Designing a minibinder against precorrin-2 dehydrogenase

The target is precorrin-2 dehydrogenase from Aeribacillus, an enzyme of siroheme synthesis, and the sequence shown may be one domain of it. The binding site consists of a beta strand and neighbouring helices, which present both hydrophobic and charged side chains.

Target sequence: MYYSAMLNIKGKKTVVVGGGKVAERKIKALLDACADITVVSPDLSDHLLRMHQEKKISWKQKTFEKDDVNGAFLVIAATNEREVNEQVYQSCEAHQLINVVDAPEKSNIIMPATFKRGDLIISVSTSGKVPGLARKLKNNLAEQFDEHFADYVEFLKEGRKRVLEEINDPEQKRIVLHQLLDKSFLEASNEERHKQLEMLLNANRSSE

Starting binder, 73 residues: SDYLMEETYELTDNLSMILRLYDGDDDDSLVIEISIYNNDDGSEVGYGRAVLDLDDDDGIFIVIVVDLDDDDS

The two are predicted to dock like this:
Amino acid sequence: MYYSAMLNIKGKKTVVVGGGKVAERKIKALLDACADITVVSPDLSDHLLRMHQEKKISWKQKTFEKDDVNGAFLVIAATNEREVNEQVYQSCEAHQLINVVDAPEKSNIIMPATFKRGDLIISVSTSGKVPGLARKLKNNLAEQFDEHFADYVEFLKEGRKRVLEEINDPEQKRIVLHQLLDKSFLEASNEERHKQLEMLLNANRSSE
Amino acid sequence: SDYLMEETYELTDNLSMILRLYDGDDDDSLVIEISIYNNDDGSEVGYGRAVLDLDDDDGIFIVIVVDLDDDDS
Repeated sequence: MYYSAMLNIKGKKTVVVGGGKVAERKIKALLDACADITVVSPDLSDHLLRMHQEKKISWKQKTFEKDDVNGAFLVIAATNEREVNEQVYQSCEAHQLINVVDAPEKSNIIMPATFKRGDLIISVSTSGKVPGLARKLKNNLAEQFDEHFADYVEFLKEGRKRVLEEINDPEQKRIVLHQLLDKSFLEASNEERHKQLEMLLNANRSSE
Repeated sequence: SDYLMEETYELTDNLSMILRLYDGDDDDSLVIEISIYNNDDGSEVGYGRAVLDLDDDDGIFIVIVVDLDDDDS
């Protein structure tokens, strides 16, 4: 049903229709991705009004009209009024990305629940069908994939690079690469990981 | 010659996660794989996969798609 891709939306014109808590959550995620955000709504929540005052978002204080989506790369219909959300959907052209809150059949893009640990980004999507489940699963996953795990993934990247650079024999290289996946590396401190890596590299560079 | 590290975690009362790490198709890649299972019947309801490439500076992105359409049984 959906093709999974990472979108670079930095500086891309993004129109959010709605000024309540649903819109606020979407806008916070879009700001983290450095989108160029315009909110179309008669009113803003206190938090969104503060973001506007801080110049993080632009605000069109009005009800939605068709021309408000002109030139937008991404459009979010995030009102509590089904007819307004429908009007937003019908105002978008085929090339525009549109997410309609709680209407997955009208959306051509979804915004998954996401967390970040260093270079690791994990997103959970329920295809918009079960409200709140993606967020609950994301929160539980974030407890399991903590900063200790992110440090481990960074260690694996660095360790595999060193193995490829420092071990010349292809068979020994393969053996050591597999040994880095041993559970003891996951459970170890960074200091112990690097100590064990040095031992593995030394033992395999001096092999007969 | 695949080596698989495999860990199971409880996500909710009804859902568990299996984390797998193994070598990719080439020597310089690693696969990170996440499966989410329904505890009641063992069915896979969620899946995500990323390949860690040593030359890739884009970071590591895992998108887990959970399909619960079979709940209408």

All structures and changes in binding described here are predictions, not measurements. Each design alters the working design, meaning the best so far, which is initially the starting binder. Mutated residues always belong to the binder, and the residues they touch belong to the target.

Q: Binder Phe61, in strand 5, packs against target Met6 and Ile121. What does Phe61→His do?

A: The design is predicted to bind more tightly and becomes the working design. His61 keeps the same partners, so contacts alone do not explain the gain. A smaller, more polar ring may suit this spot.

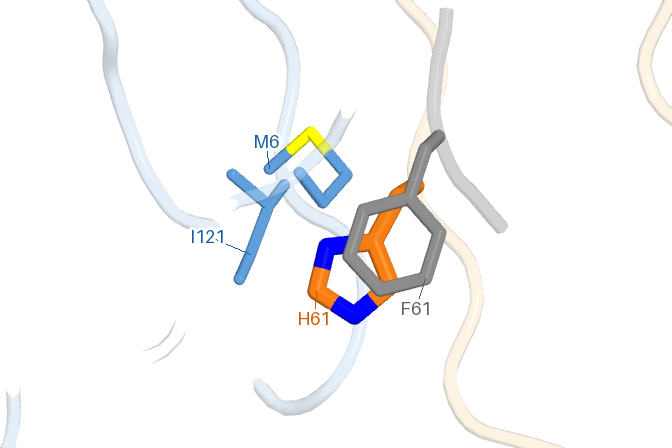
Phe61→His beside target Met6 and Ile121, with the old side chain gray, the new one orange and target residues blue. Throughout, dashed lines are the polar contacts of just the one model drawn; the discussion ignores those that don't recur across predictions.

Q: Leu52 in strand 4 touches Val153, while Leu68 in strand 5 touches Thr126, Val130 and Leu133. What follows from Leu52→Thr with Leu68→Phe?

A: The pair is expected to reduce affinity and is dropped. Thr52 only grazes Lys157, and Phe68 retains just Leu133. Both positions lose hydrophobic packing, so either could be responsible.

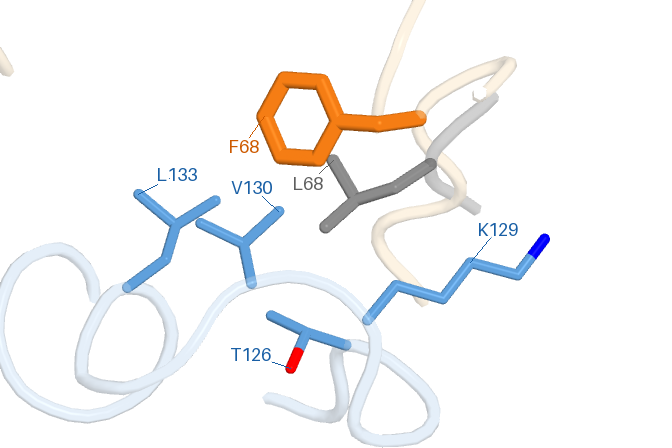
Leu68→Phe with target Thr126, Lys129, Val130 and Leu133.

Q: Met5 in strand 1 rests on Phe145, and Val65 in strand 5 brushes Ser125 and Ser127. How do Met5→Trp and Val65→Phe fare?

A: By the model, this design is less likely to bind, so it is set aside. The binder shifts, with Trp5 against Lys183 and Leu186, and Phe65 against Ser125. Binder Tyr9 loses its hydrogen bond to Gln144. Either large ring may be hard to accommodate in the previous pose.

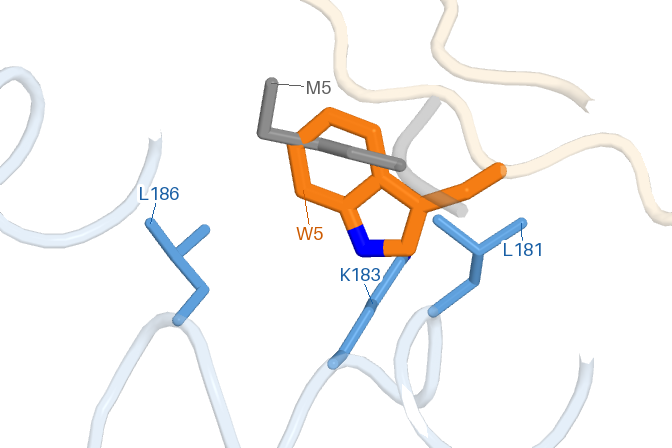
Met5→Trp near target Leu181, Lys183 and Leu186, with the old binder laid onto the new pose.

Q: Leu4 in strand 1 packs on Lys183, whereas Val51 in strand 4 has no steady partner. What about Leu4→Met with Val51→Pro?

A: Predicted binding is weaker, and neither mutation is kept. The pose moves, Met4 only skims His178, and Pro51 still has no partner. Proline lacks a backbone NH and could disturb the strand, but its effect is not isolated.

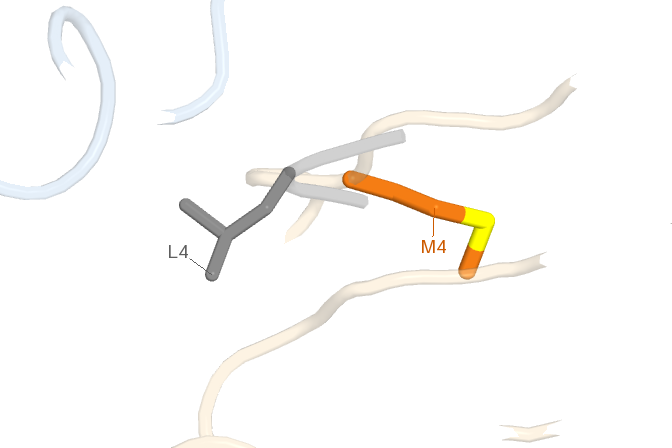
Leu4→Met, with the old binder laid onto the new pose.

Q: Glu7 in strand 1 makes no lasting target contact. What happens with Glu7→Tyr?

A: It is expected to reduce affinity and is discarded. Tyr7 reaches Lys183 and Leu186, but the binder moves: its Leu4 leaves Lys183, Met5 leaves Phe145, and Tyr9 loses its bond to Gln144. The new packing apparently fails to repay those losses.

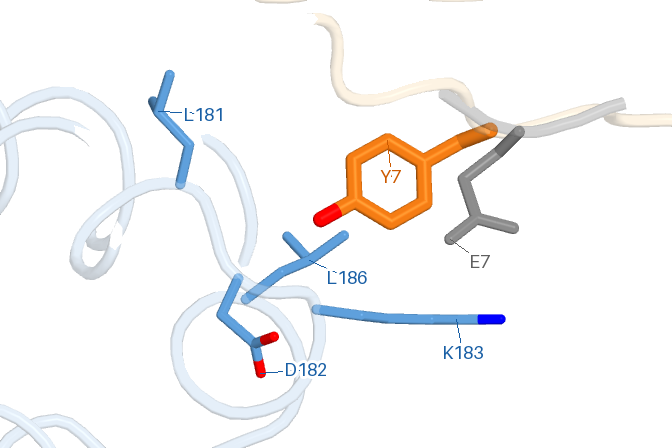
Glu7→Tyr near target Leu181, Asp182, Lys183 and Leu186, with the old binder laid onto the new pose.

Q: Leu52 sits against Val153. What does Leu52→Ser do by itself?

A: The design is predicted to bind more weakly, so leucine stays. Ser52 makes only glancing contact with Lys157, and binder Asp57 loses a salt bridge to Lys161. Together with the threonine design, this suggests that small polar residues cover Val153 poorly.

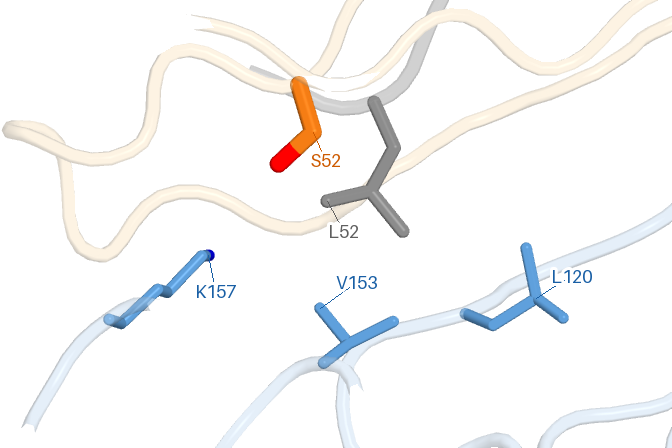
Leu52→Ser with target Leu120, Val153 and Lys157.

Q: Tyr3, in a loop before strand 1, lightly touches Lys183. How does Tyr3→Glu turn out?

A: By the model, the design is far less likely to bind and goes no further. Glu3 finds no steady partner, while binder Met5 loses Phe145 and binder Leu19 loses Leu141. Tyrosine's faint contact cannot explain so large a drop; it may help position the first strand.

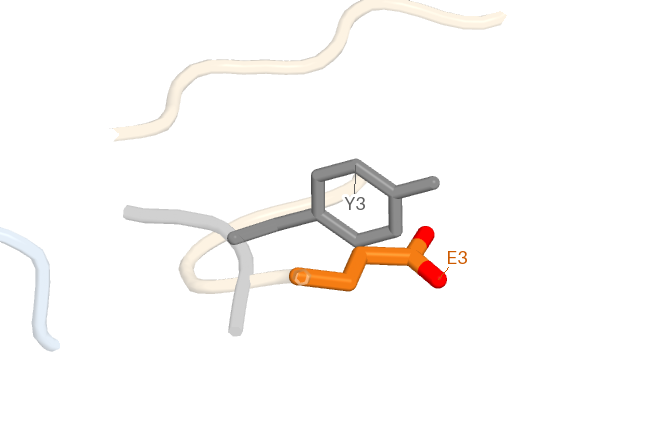
Tyr3→Glu, with the old binder laid onto the new pose.

Q: Leu19 in strand 2 contacts Leu141, Gln144 and Phe145, and Leu30 in strand 3 contacts Leu156. What comes of Leu19→Phe with Leu30→Ile?

A: Expected affinity falls, leaving the working design unchanged. In a shifted pose, Phe19 meets Phe145 and Phe149, while Ile30 adds Arg160 and Leu181. Strand 1 loses its earlier contacts, suggesting that shape matters here as well as hydrophobicity.

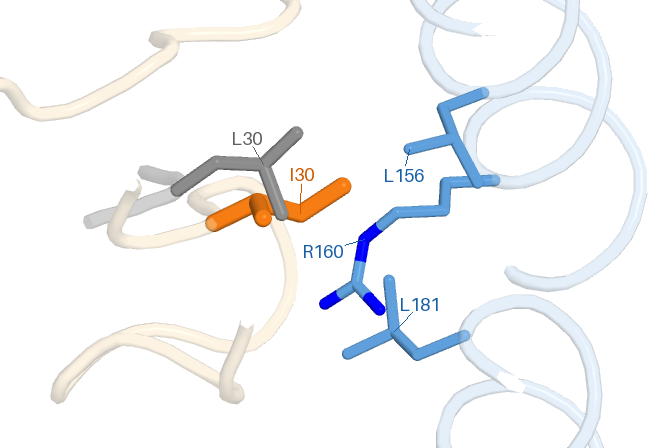
Leu30→Ile near target Leu156, Arg160 and Leu181, with the old binder laid onto the new pose.

Q: Leu4 leans on Lys183. What does Leu4→Met do without the proline?

A: This design is also predicted to bind more weakly and is dropped. Met4 has no steady contact, and the pose shifts again. The methionine is thus enough to cause a loss, perhaps because a flexible, unbranched chain anchors the strand less well.

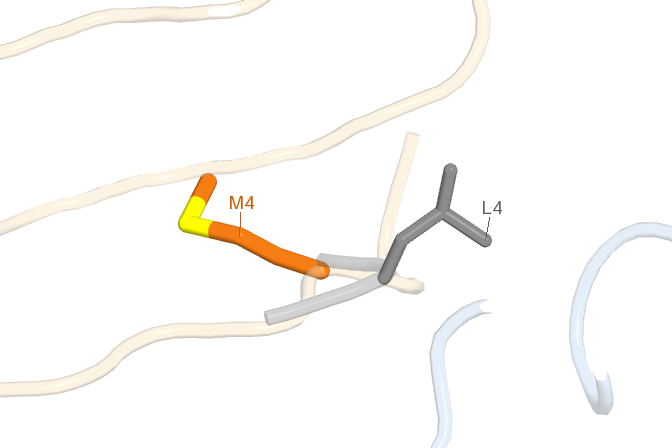
Leu4→Met on its own, with the old binder laid onto the new pose.

Q: Ile64 in strand 5 forms backbone hydrogen bonds with Ser123 and Ser125. What is the effect of Ile64→Val?

A: Predicted binding is about the same, and isoleucine is retained. Val64 makes the same bonds. Both residues are beta-branched and suit strands, which probably preserves the pairing.

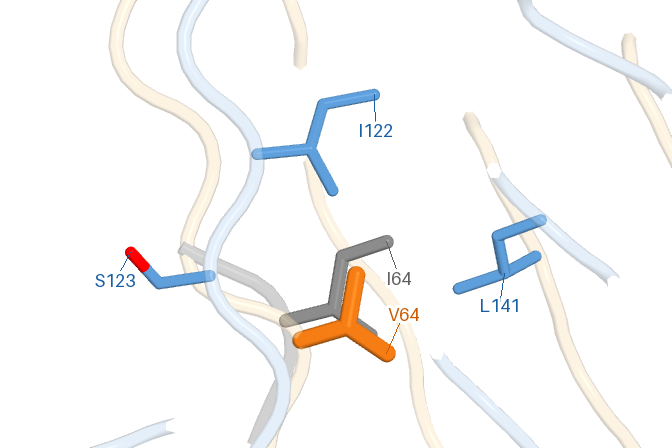
Ile64→Val with target Ile122, Ser123 and Leu141.

Q: Leu54, in a loop, packs against Leu156. How does Leu54→Gln fare?

A: It is expected to reduce affinity and is not adopted. The binder repositions, placing Gln54 against Lys161 and Leu164. A polar amide is probably a poorer partner for Leu156.

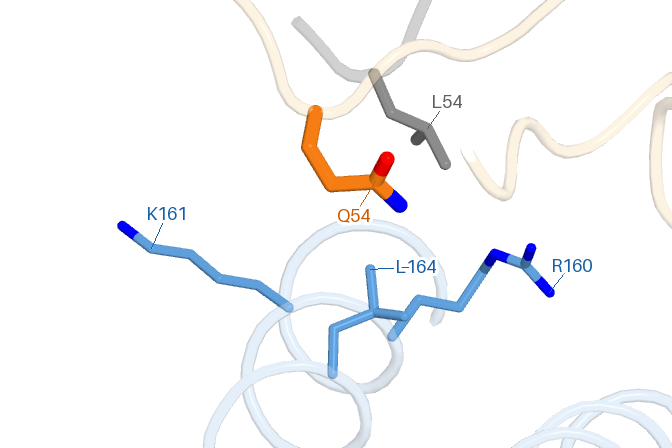
Leu54→Gln near target Arg160, Lys161 and Leu164, with the old binder laid onto the new pose.

Q: Leu30 touches Leu156, and the loop residue Asp55 forms a salt bridge with Arg160. What about Leu30→Lys with Asp55→Glu?

A: Much weaker binding is predicted, and both are discarded. The pose changes, taking Lys30 to Leu181 and Glu55 to Arg174. Losing either the hydrophobic contact or the salt bridge could contribute.

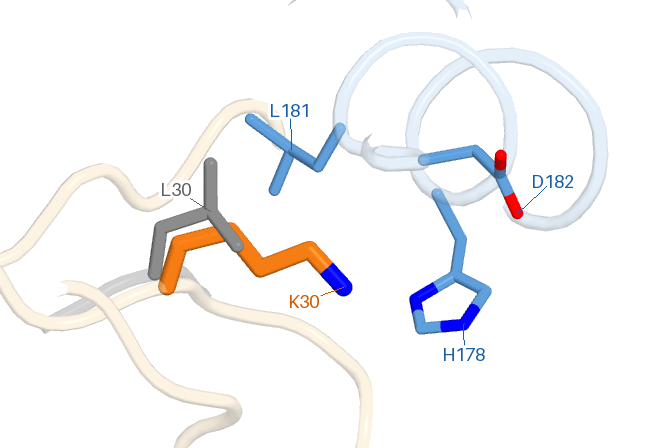
Leu30→Lys near target His178, Leu181 and Asp182, with the old binder laid onto the new pose.

Q: Leu21 in strand 2 rests on Phe149, and the loop residue Gly59 grazes Asp119. What follows from Leu21→Tyr with Gly59→Ala?

A: The model makes this design far less likely to bind, so it is set aside. Tyr21 keeps Phe149 and Ala59 packs on Asp119, but strand 1 contacts rearrange. The ring may crowd the interface, or the loop may need glycine's flexibility.

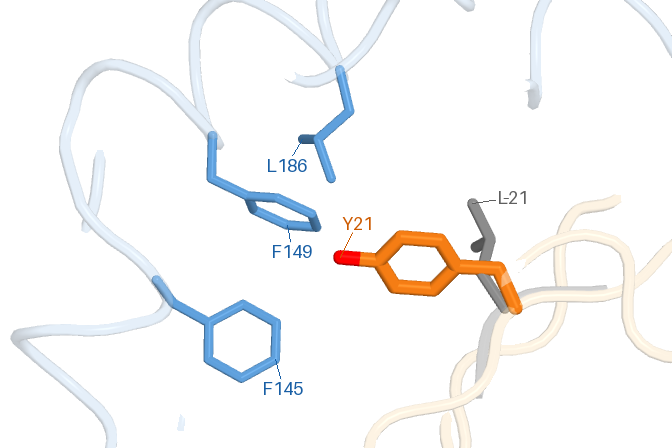
Leu21→Tyr near target Phe145, Phe149 and Leu186, with the old binder laid onto the new pose.

Q: Leu11 in strand 1 contacts Leu137, and Leu21 contacts Phe149. What do Leu11→Phe and Leu21→Trp do together?

A: They are expected to reduce affinity sharply and are not kept. Phe11 adds Asn140 and Leu141, and Trp21 adds Tyr152 and Leu186, yet the binder shifts and its Met5 leaves Phe145. Extra bulk at either position may prevent the sheet from settling against the helices.

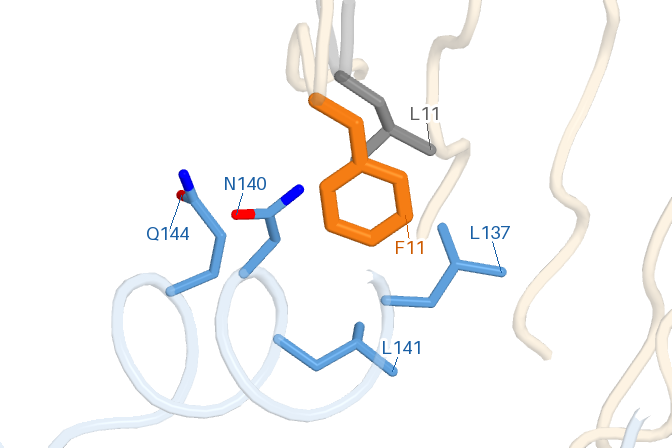
Leu11→Phe near target Leu137, Asn140, Leu141 and Gln144, with the old binder laid onto the new pose.

Q: Leu52 touches Val153. The loop residue Ile60 packs on Leu120 and Lys157 and forms backbone bonds with Asp119 and Ile121. How do Leu52→Ile and Ile60→Asn fare?

A: The pair is expected to enhance affinity, and both mutations enter the working design. Ile52 reaches Phe149 as well as Val153. Asn60 keeps the backbone bond to Ile121, packs on Asp119 and hydrogen-bonds to Lys157. Broader hydrophobic packing, the new polar bond, or both could explain the gain.

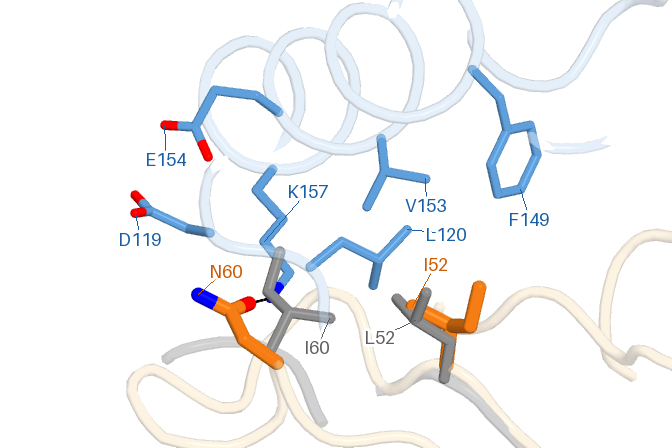
Ile60→Asn and Leu52→Ile with target Asp119, Leu120, Phe149, Val153, Glu154 and Lys157.

Q: Asn60 now contacts Asp119, Ile121 and Lys157. What does Asn60→Leu change?

A: Predicted affinity is roughly unchanged, so asparagine stays. Leu60 forms backbone bonds with Asp119 and Ile121 and packs on Leu120, Val153 and Lys157. Packing seems able to replace the bond to lysine, hinting that Ile52 matters more to the preceding gain.

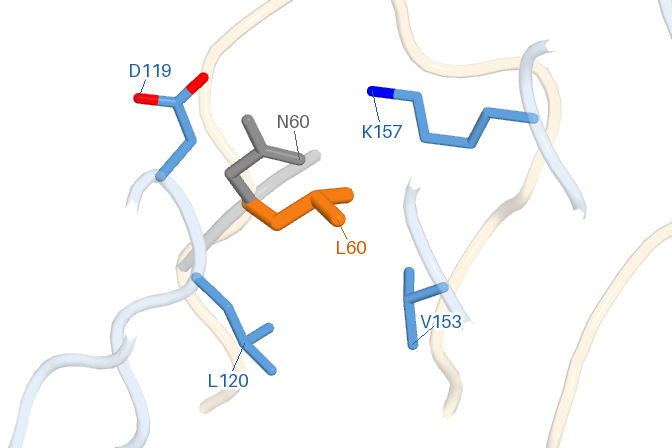
Asn60→Leu with target Asp119, Leu120, Val153 and Lys157.

Q: Ile52 covers Phe149 and Val153, and Leu54 touches Leu156. What happens with Ile52→Leu and Leu54→Gln?

A: The design is predicted to bind much more weakly and is dropped. In the altered pose, Leu52 meets Lys157 and Gln54 has no steady partner. Glutamine is already unfavorable alone in the previous working design, and losing the packing of Ile52 may deepen the penalty.

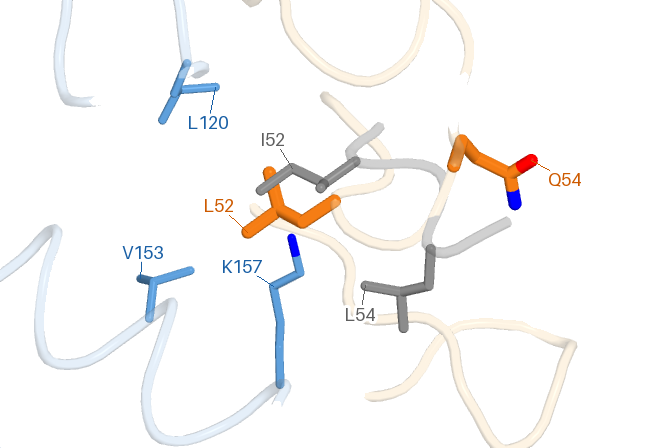
Ile52→Leu and Leu54→Gln near target Leu120, Val153 and Lys157, with the old binder laid onto the new pose.

Q: Leu19 lies against Leu141, Gln144 and Phe145, while the loop residue Asp56 brushes Lys157. What comes of Leu19→Arg with Asp56→Glu?

A: Expected affinity drops steeply, and neither is kept. Arg19 retains only Gln144, and Glu56 still just brushes Lys157. Placing a charge against a hydrophobic patch is the likelier cause, though it is not tested alone.

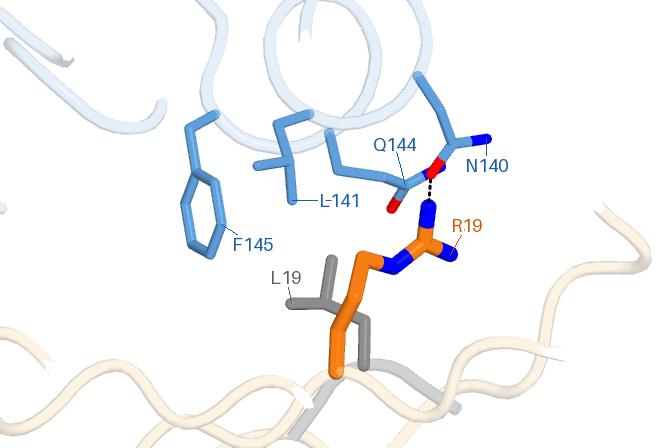
Leu19→Arg with target Asn140, Leu141, Gln144 and Phe145.

The best design overall carries Leu52→Ile, Ile60→Asn and Phe61→His. It is predicted to bind much more tightly than the starting binder, and the model is confident in its interface.

Final sequence: SDYLMEETYELTDNLSMILRLYDGDDDDSLVIEISIYNNDDGSEVGYGRAVIDLDDDDGNHIVIVVDLDDDDS

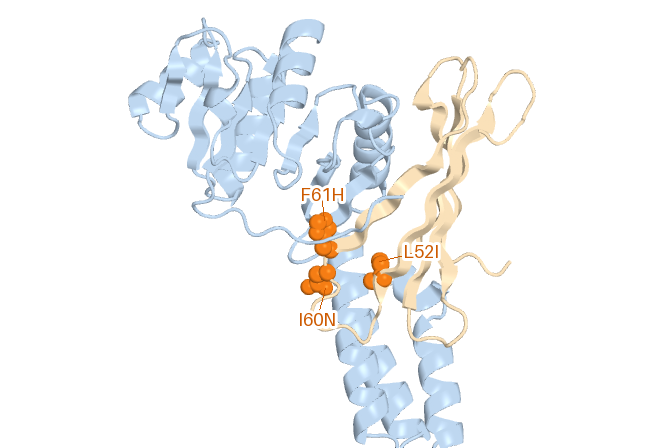
The final complex, with the target pale blue, the binder pale orange and side chains that differ from the start as orange spheres.

The predictions favor a binder that pairs with the target's strand, through backbone bonds from binder positions 60, 62, 64 and 66 to Ile121, Ser123 and Ser125. Position 60 accepts asparagine or leucine, and 64 accepts isoleucine or valine. Histidine is preferred to phenylalanine at 61, and in the final model it hydrogen-bonds to Ser123.

Against the helices, they favor medium-sized aliphatic side chains: binder Leu11 on Leu137, Leu19 on Leu141 and Phe145, Leu21 on Phe149, Ile52 on Phe149 and Val153, and Leu30 and Leu54 on Leu156. Nearby, binder Asp55 and Asp57 pair with target Arg160 and Lys161.

They also favor keeping binder Tyr3, Leu4, Met5 and Glu7, and the bond from Tyr9 to Gln144. The changes to avoid are polar or charged residues on the hydrophobic patches, and larger rings that gain local contacts while displacing the rest of the binder.